A minibinder against a VOC family protein, replacement by replacement

The starting design is a 73-residue helical minibinder that lays its third and fourth helices against a VOC family protein from Pseudomonadota. Every structure and binding effect here is computed rather than measured.

Target sequence: MFDHIGIKVRDLQASAAFYAAVLGPLGHELGYADEASVGFGPAAAPSLWLYACDTPVGPGSHIAFRAADPAAVDRFHRAALQAGGRDNGAPGPRPHYSDTYYAAFVIDPDGNNVEAVRP

Starting design: SMSLDEILKILRKRAKEKDARKLIKIAEKLKNKEKLTEEDQLDLYIIAAKEPYRKVTFSMMIHYVKLIKAARQ

Computed backbone of the complex, before any changes:
Amino acid sequence: MFDHIGIKVRDLQASAAFYAAVLGPLGHELGYADEASVGFGPAAAPSLWLYACDTPVGPGSHIAFRAADPAAVDRFHRAALQAGGRDNGAPGPRPHYSDTYYAAFVIDPDGNNVEAVRP
Amino acid sequence: SMSLDEILKILRKRAKEKDARKLIKIAEKLKNKEKLTEEDQLDLYIIAAKEPYRKVTFSMMIHYVKLIKAARQ
């Protein structure tokens, strides 16, 4: 589907810490880092990129990452809260979406709604 | 970004703090070209979210990427 997604972040160091903490439980690695950008995913071919941006970013987007199981969703949410994220939906079933949908939601440093889901 | 020796000098001045001691162990692993465990990585990233360590830990993350890239080929 996607080769990569790039998002602009106001504070690269803060967002790098946040995404490194929350994506680790989902099986994604820190694959690139310099003063201007950070990349996550397969270490040889990062597919999520953070770019430093000193202008206002928009009101935020929604990004959902697939989790292998409910425990990974739980670890994602706990790591996000420890890494400066804000709670936006505790880990649990979402029966309105499907019988097996298990998800958690957090707000990243730039106001994006970030989800981990075992569909 | 800072060298690992500069990073260790900064961290050792704060060695009474638990987070600094965790980062010292991680920085020494990086200097010895050892891979970080999942626990090491999470400790690094959680501490990186805190203001007093943010610049140092970002430099450590740059060093870690260089280490895994070198190990890949």

On the binder's third helix, L42, Y45, I46, A48 and A49 face a helical patch formed by target A17, A20, A21, Q82 and A83. On its fourth helix, R54 pairs with target D11, while F58, M61, I62 and V65 cover a surface that includes target Q13, A16, L30 to D34 and V38. Each candidate is built from and compared with the parent sequence, the best design so far. All replacements are in the binder.

Is the interaction with the target likely to be reinforced by I68K? Yes, it is likely reinforced. On the fourth helix, isoleucine only grazes target L30, whereas lysine forms a salt bridge with target E29 and a hydrogen bond to the L30 backbone. A flexible chain ending in a positive charge appears to reach polar partners that isoleucine cannot use. I68K enters the parent sequence.

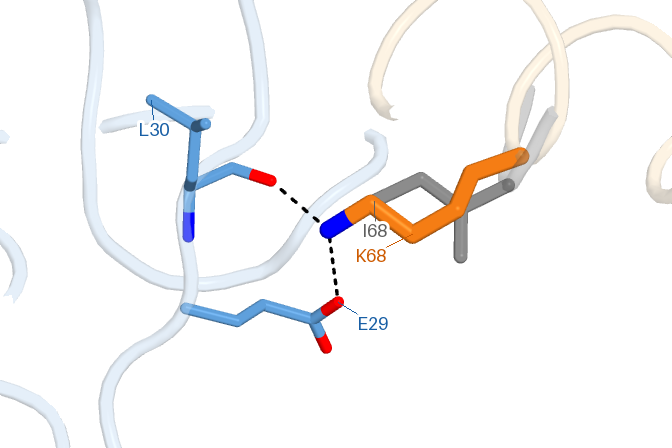
I68K beside target E29 and L30, with the old side chain gray, the new one orange and target residues blue. Dashes in these pictures mark polar contacts in a single prediction; a bond that most other predictions lack is treated as absent in the text.

Is L42I bad news for binding? No, the prediction is neutral. Leucine on the third helix lightly touches target A21, while isoleucine makes no lasting contact, and binder M61 loses its packing on target A16. The leucine seems to offer little to lose. The parent sequence is unchanged.

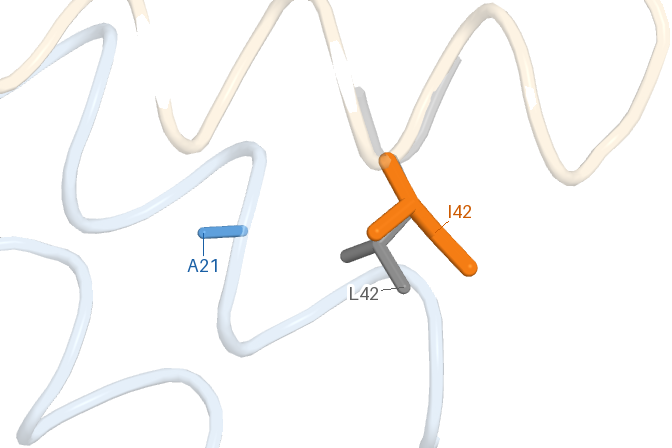
L42I beside target A21.

Would dropping K68R from the panel mean missing a better binder? No, predicted binding declines. Arginine keeps the salt bridge to target E29 and the hydrogen bond to the backbone of target L30, and even adds packing against E29. These contacts do not explain the decline. Binder K68 stays.

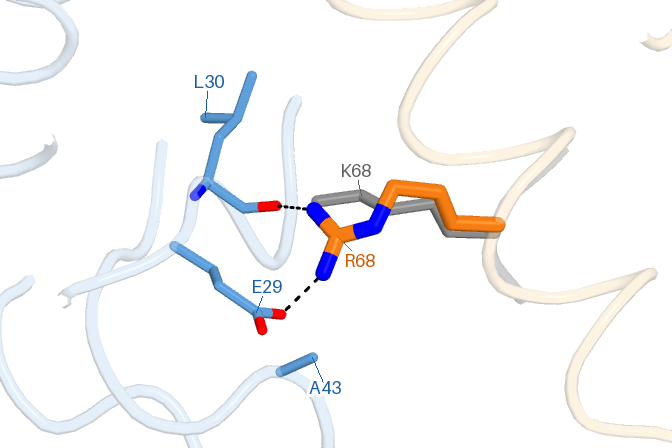
K68R with target E29, L30 and A43.

What does S1R do to the interaction with the target? Nothing notable; the modelled interaction holds. Serine at the binder's N-terminus brushes target E35, and arginine turns this into a salt bridge. An ion pair on a presumably mobile chain end may be worth little. The replacement is not kept.

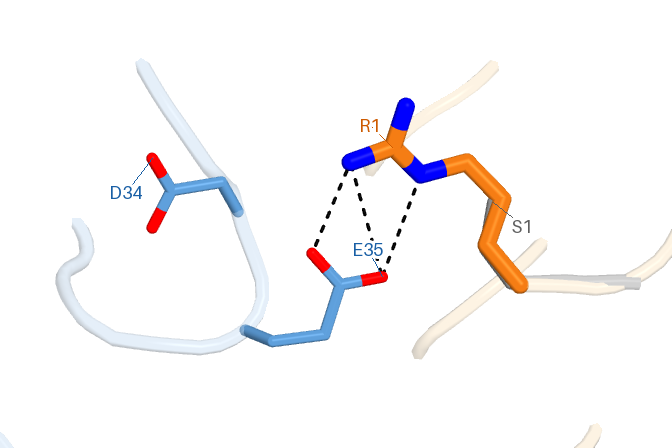
S1R near target D34 and E35.

Is E28K/I62K likely to reinforce the interaction? Yes, stronger binding is predicted. On the fourth helix, I62 rests on target A33 and D34; lysine keeps the A33 contact and forms a salt bridge with target E35. Position 28, on the binder's second helix, has no stable contact before or after. Binder L42 also settles onto target A21, while binder F58 leaves target L12. More positive charge plausibly suits this acidic region, but neither replacement is tested alone here. Both carry forward.

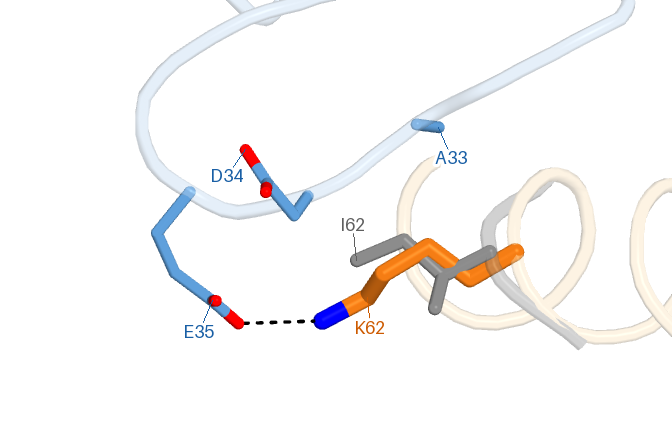
I62K with target A33, D34 and E35.

Does L42M/T57G spell trouble for binding? No, predicted binding rises. Leucine reaches only target A21, whereas the longer, unbranched methionine also meets target P25 and A79, a nonpolar patch that should suit it. Binder position 57, on the fourth helix, makes no steady contact in either form. Elsewhere, binder K50 gains a hydrogen bond to the backbone of target Q82, and binder M61 adds target A17. Methionine's reach is a plausible cause, though the credit belongs to the pair. Both join the parent sequence.

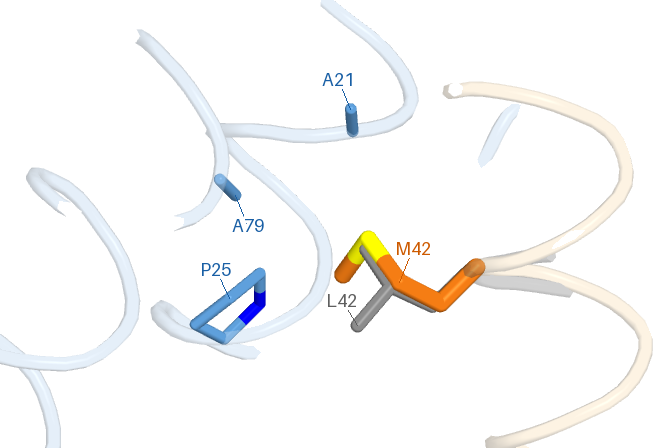
L42M with target A21, P25 and A79.

Would passing over Y45I/K50V mean missing a better binder? No, predicted binding falls steeply. Tyrosine on the third helix lies against target A20 and A21, while isoleucine sits against target A16, A17, A20 and L30. In the following loop, valine loses lysine's hydrogen bond to target Q82. Despite new contacts from binder R54 and R72, binder M42 leaves target P25 and A79, and binder I46 leaves Q82, suggesting that the helix has shifted. Neither replacement is kept.

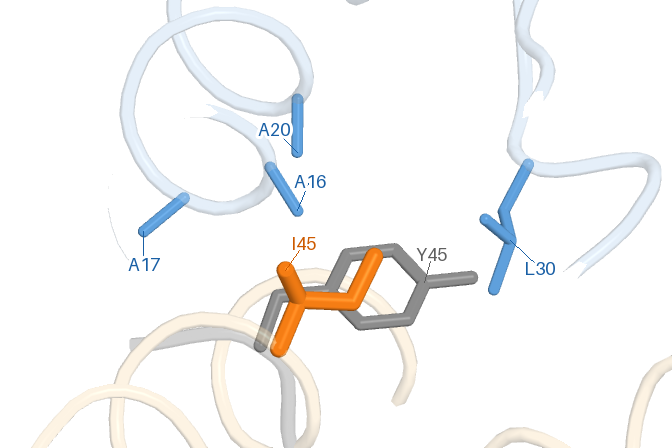
Y45I with target A16, A17, A20 and L30, with the old binder overlaid on the new pose.

What does M61D do to the interaction? It is predicted to loosen it greatly. Methionine on the fourth helix nestles against target A16, A17 and L30. The candidate cannot be placed reliably on the target, so its contacts are unknown, but burying a short, charged side chain on this nonpolar surface would probably be costly. Binder M61 stays.

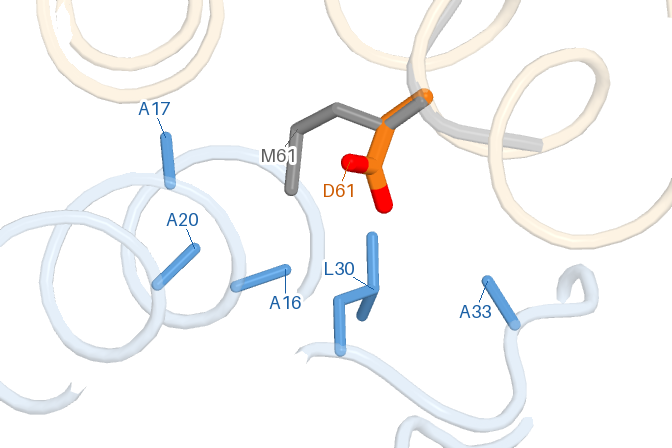
M61D overlaid on the earlier design's pose, with target A16, A17, A20, L30 and A33.

Is K55Q likely to strengthen the interaction? No, it is likely left as is. Lysine and glutamine both just skim target Q13 from the fourth helix, so this position appears peripheral. The parent sequence stands.

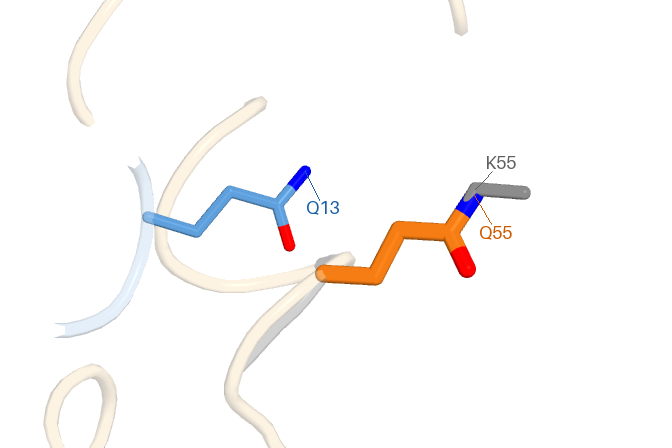
K55Q beside target Q13.

Is A48S/V65R bad news for binding? Yes, binding is expected to suffer. Serine on the third helix grazes target Q13 and A17, as alanine does. Arginine on the fourth keeps valine's packing on target L30, G31 and Y32 and adds a hydrogen bond to the G31 backbone. Binder R72 gains a salt bridge to target E29, but binder K68 loses its bond to target L30, and binder M42 and F58 lose target P25 and D34, respectively. The losses may outweigh the gains, though neither replacement can be singled out. The candidate is set aside.

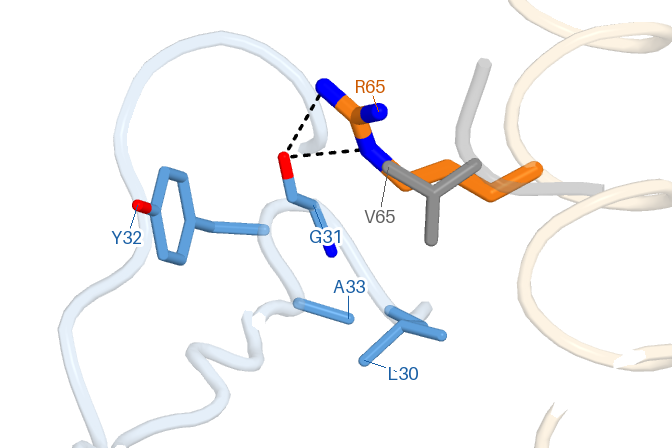
V65R with target L30, G31, Y32 and A33.

Would leaving out Y45I/F58H mean missing a better binder? No, modelled binding is far weaker. Isoleucine again trades tyrosine's contact with target A21 for A16, A17 and L30, and the third helix loses target P25, A79 and Q82. On the fourth helix, phenylalanine covers target Q13, A16, D34 and V38. The smaller, more polar histidine keeps Q13 and D34 and bonds to the D34 backbone, but gives up nonpolar A16 and V38. Either replacement could be costly, and neither carries forward.

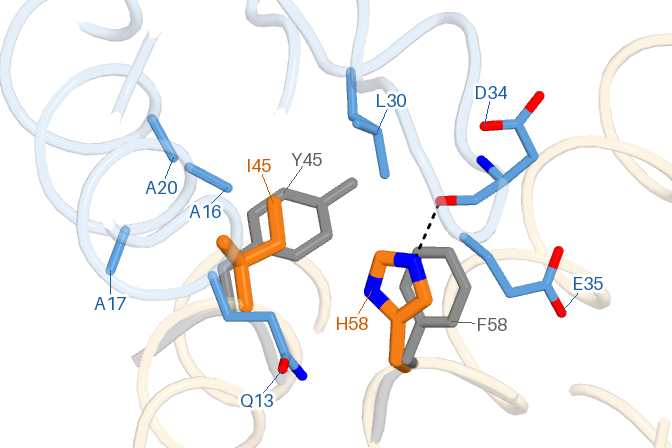
Y45I/F58H with target Q13, A16, A17, A20, L30, D34 and E35, with the old binder overlaid on the new pose.

How does K50Q affect the interaction? Very little, by prediction. The loop lysine's hydrogen bond to the backbone of target Q82 disappears, and glutamine finds no steady partner. That bond therefore seems dispensable. The parent sequence retains K50.

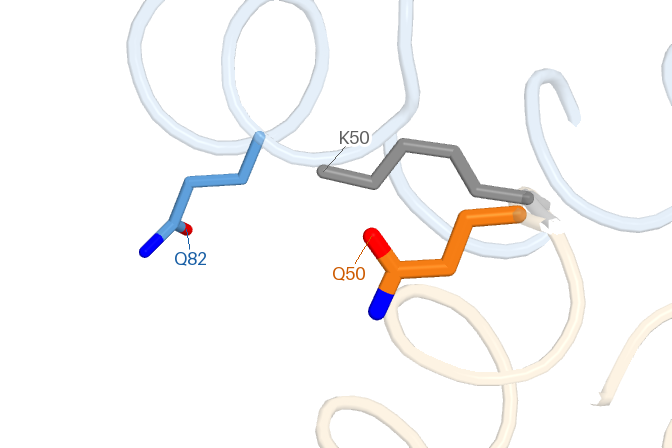
K50Q beside target Q82.

Is the interaction likely to be reinforced by I46T/K62I? No, it is likely unchanged. Threonine on the third helix rests on target Q82 as isoleucine does. Restoring binder I62 exchanges the salt bridge to target E35 for packing on target D34, and binder F58 regains target L12. Unless the replacements offset each other, that bridge matters less than E28K/I62K might suggest. Neither is adopted.

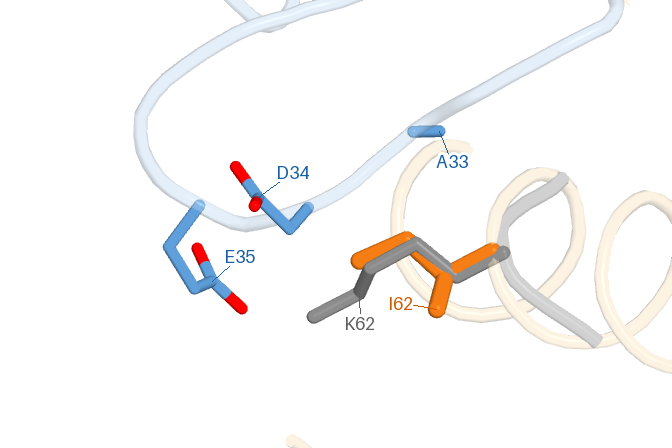
K62I with target A33, D34 and E35.

Does K62I/Y64F spell trouble for binding? No, computed binding is about the same. Binder position 62 again swaps target E35 for D34, and binder F58 recovers target L12. Neither ring at position 64, on the fourth helix, steadily touches the target. This supports the idea that position 62 can work through either packing or charge. The parent sequence stays.

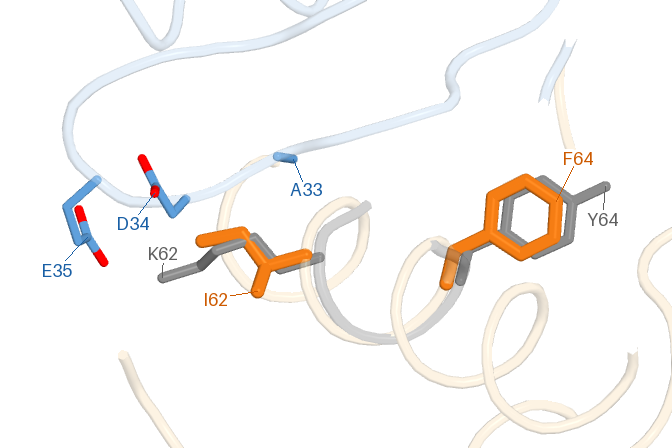
K62I/Y64F with target A33, D34 and E35.

Would dropping K50T/R54A mean missing a better binder? No, predicted binding declines. Arginine on the fourth helix pairs with target D11 and lies along target Q13 and A14, whereas alanine scarcely reaches Q13. Threonine loses the loop's bond to target Q82 and only brushes target A83 and G84. Because K50Q sheds that bond without evident cost, losing arginine is the likelier cause, though it is not isolated. Neither replacement is kept.

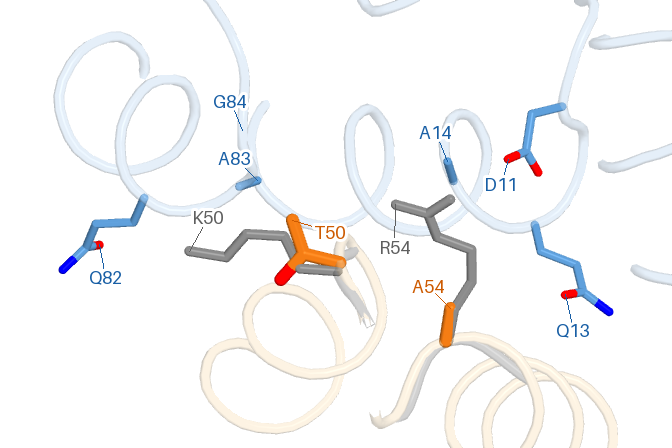
K50T/R54A with target D11, Q13, A14, Q82, A83 and G84.

What does Y45F/K50Q do to the interaction? Nothing notable; it is expected to hold. Phenylalanine covers target A20 and A21 just as tyrosine does, while glutamine again forfeits the bond to target Q82. The ring at binder position 45 appears to matter more than its hydroxyl. The parent sequence is unchanged.

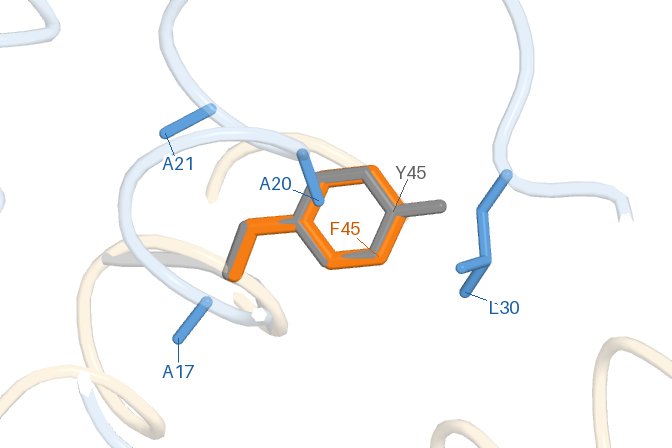
Y45F with target A17, A20, A21 and L30.

Is Y45I/A48G likely to reinforce the interaction? No, it is likely undermined, and severely. Isoleucine once more leaves target A21 for A16, A17 and L30, and the third helix loses target P25, A79 and Q82. Glycine makes a backbone hydrogen bond to target Q13, which alanine only grazes. Y45I never appears alone, but the same shift and steep decline with different partners point to it as the probable cause. The candidate is set aside.

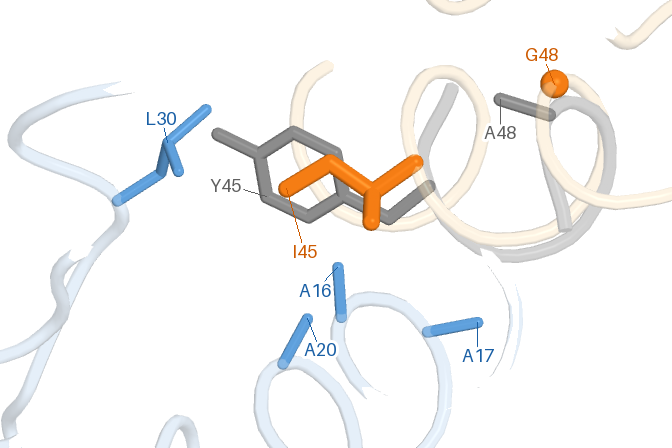
Y45I/A48G with target A16, A17, A20 and L30, with the old binder overlaid on the new pose.

Is A48N bad news for binding? Yes, predicted binding suffers. Alanine on the third helix lightly touches target Q13 and A17, while asparagine presses on A17. Binder M61 then loses A17, binder M42 loses target A79, and binder K50 loses its bond to target Q82. A larger polar group may crowd this close approach. Binder A48 stays.

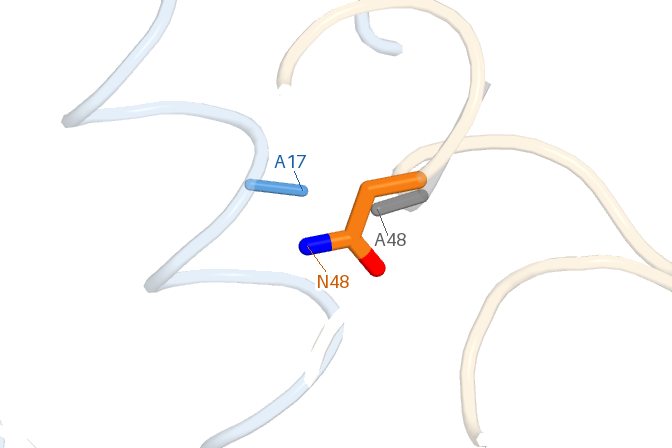
A48N beside target A17.

Would passing over F58L mean missing a better binder? No, computed binding drops sharply. Phenylalanine on the fourth helix spans target Q13, A16, D34 and V38, while leucine meets only the acidic target residues D34 and E35. The third helix also rearranges, with Y45 leaving target A21 and M42 leaving target P25 and A79. Since the histidine candidate also fares badly, this site seems to need a ring that is both broad and nonpolar. Binder F58 stays.

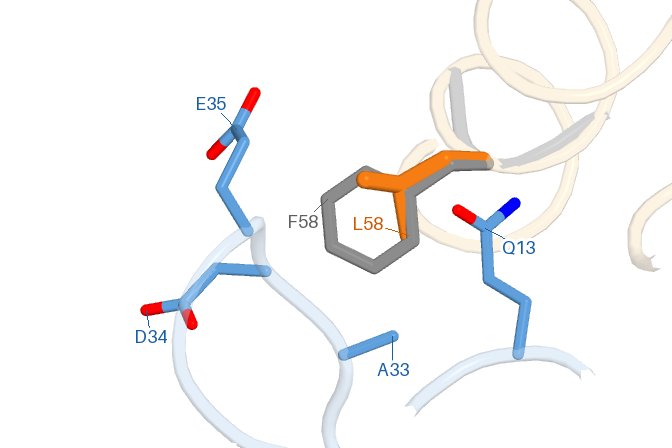
F58L with target Q13, A33, D34 and E35, with the old binder overlaid on the new pose.

The best design overall carries E28K/L42M/T57G/I62K/I68K. It is predicted to bind far better than the starting design, and its interface is modelled with confidence.

Final design: SMSLDEILKILRKRAKEKDARKLIKIAKKLKNKEKLTEEDQMDLYIIAAKEPYRKVGFSMMKHYVKLKKAARQ

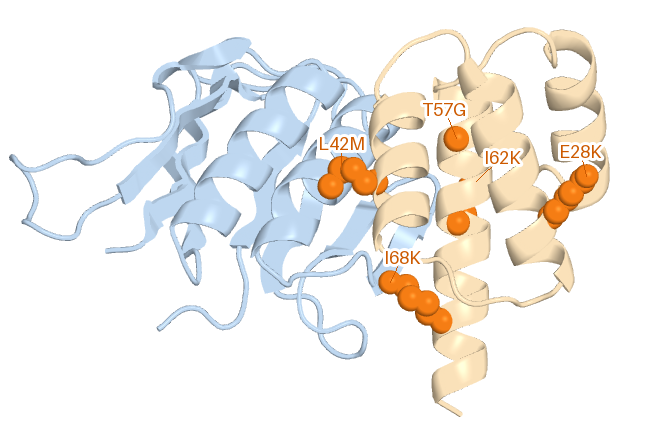
The final complex, with the target pale blue, the binder pale orange and side chains that differ from the start as orange spheres.

Against this target, the predictions favor a nonpolar core edged with positive charge. The binder's core calls for phenylalanine at 58, tyrosine or phenylalanine at 45, and methionine at 61 over target A16, A17 and L30. Methionine at 42 probably helps by reaching target P25 and A79, while alanine at 48 and valine at 65 remain the safest choices. At the edge, the predictions favor lysine at 68 for target E29 and, probably, arginine at 54 for target D11. Binder position 62 appears to accept lysine or isoleucine, and positions 1, 50 and 55 show some tolerance.

The changes to avoid are aspartate at 61, leucine at 58, asparagine at 48, arginine in place of lysine at 68 and, very probably, isoleucine at 45. A new hydrogen bond or salt bridge does not guarantee better predicted binding, especially when the third helix loses its seat on the target.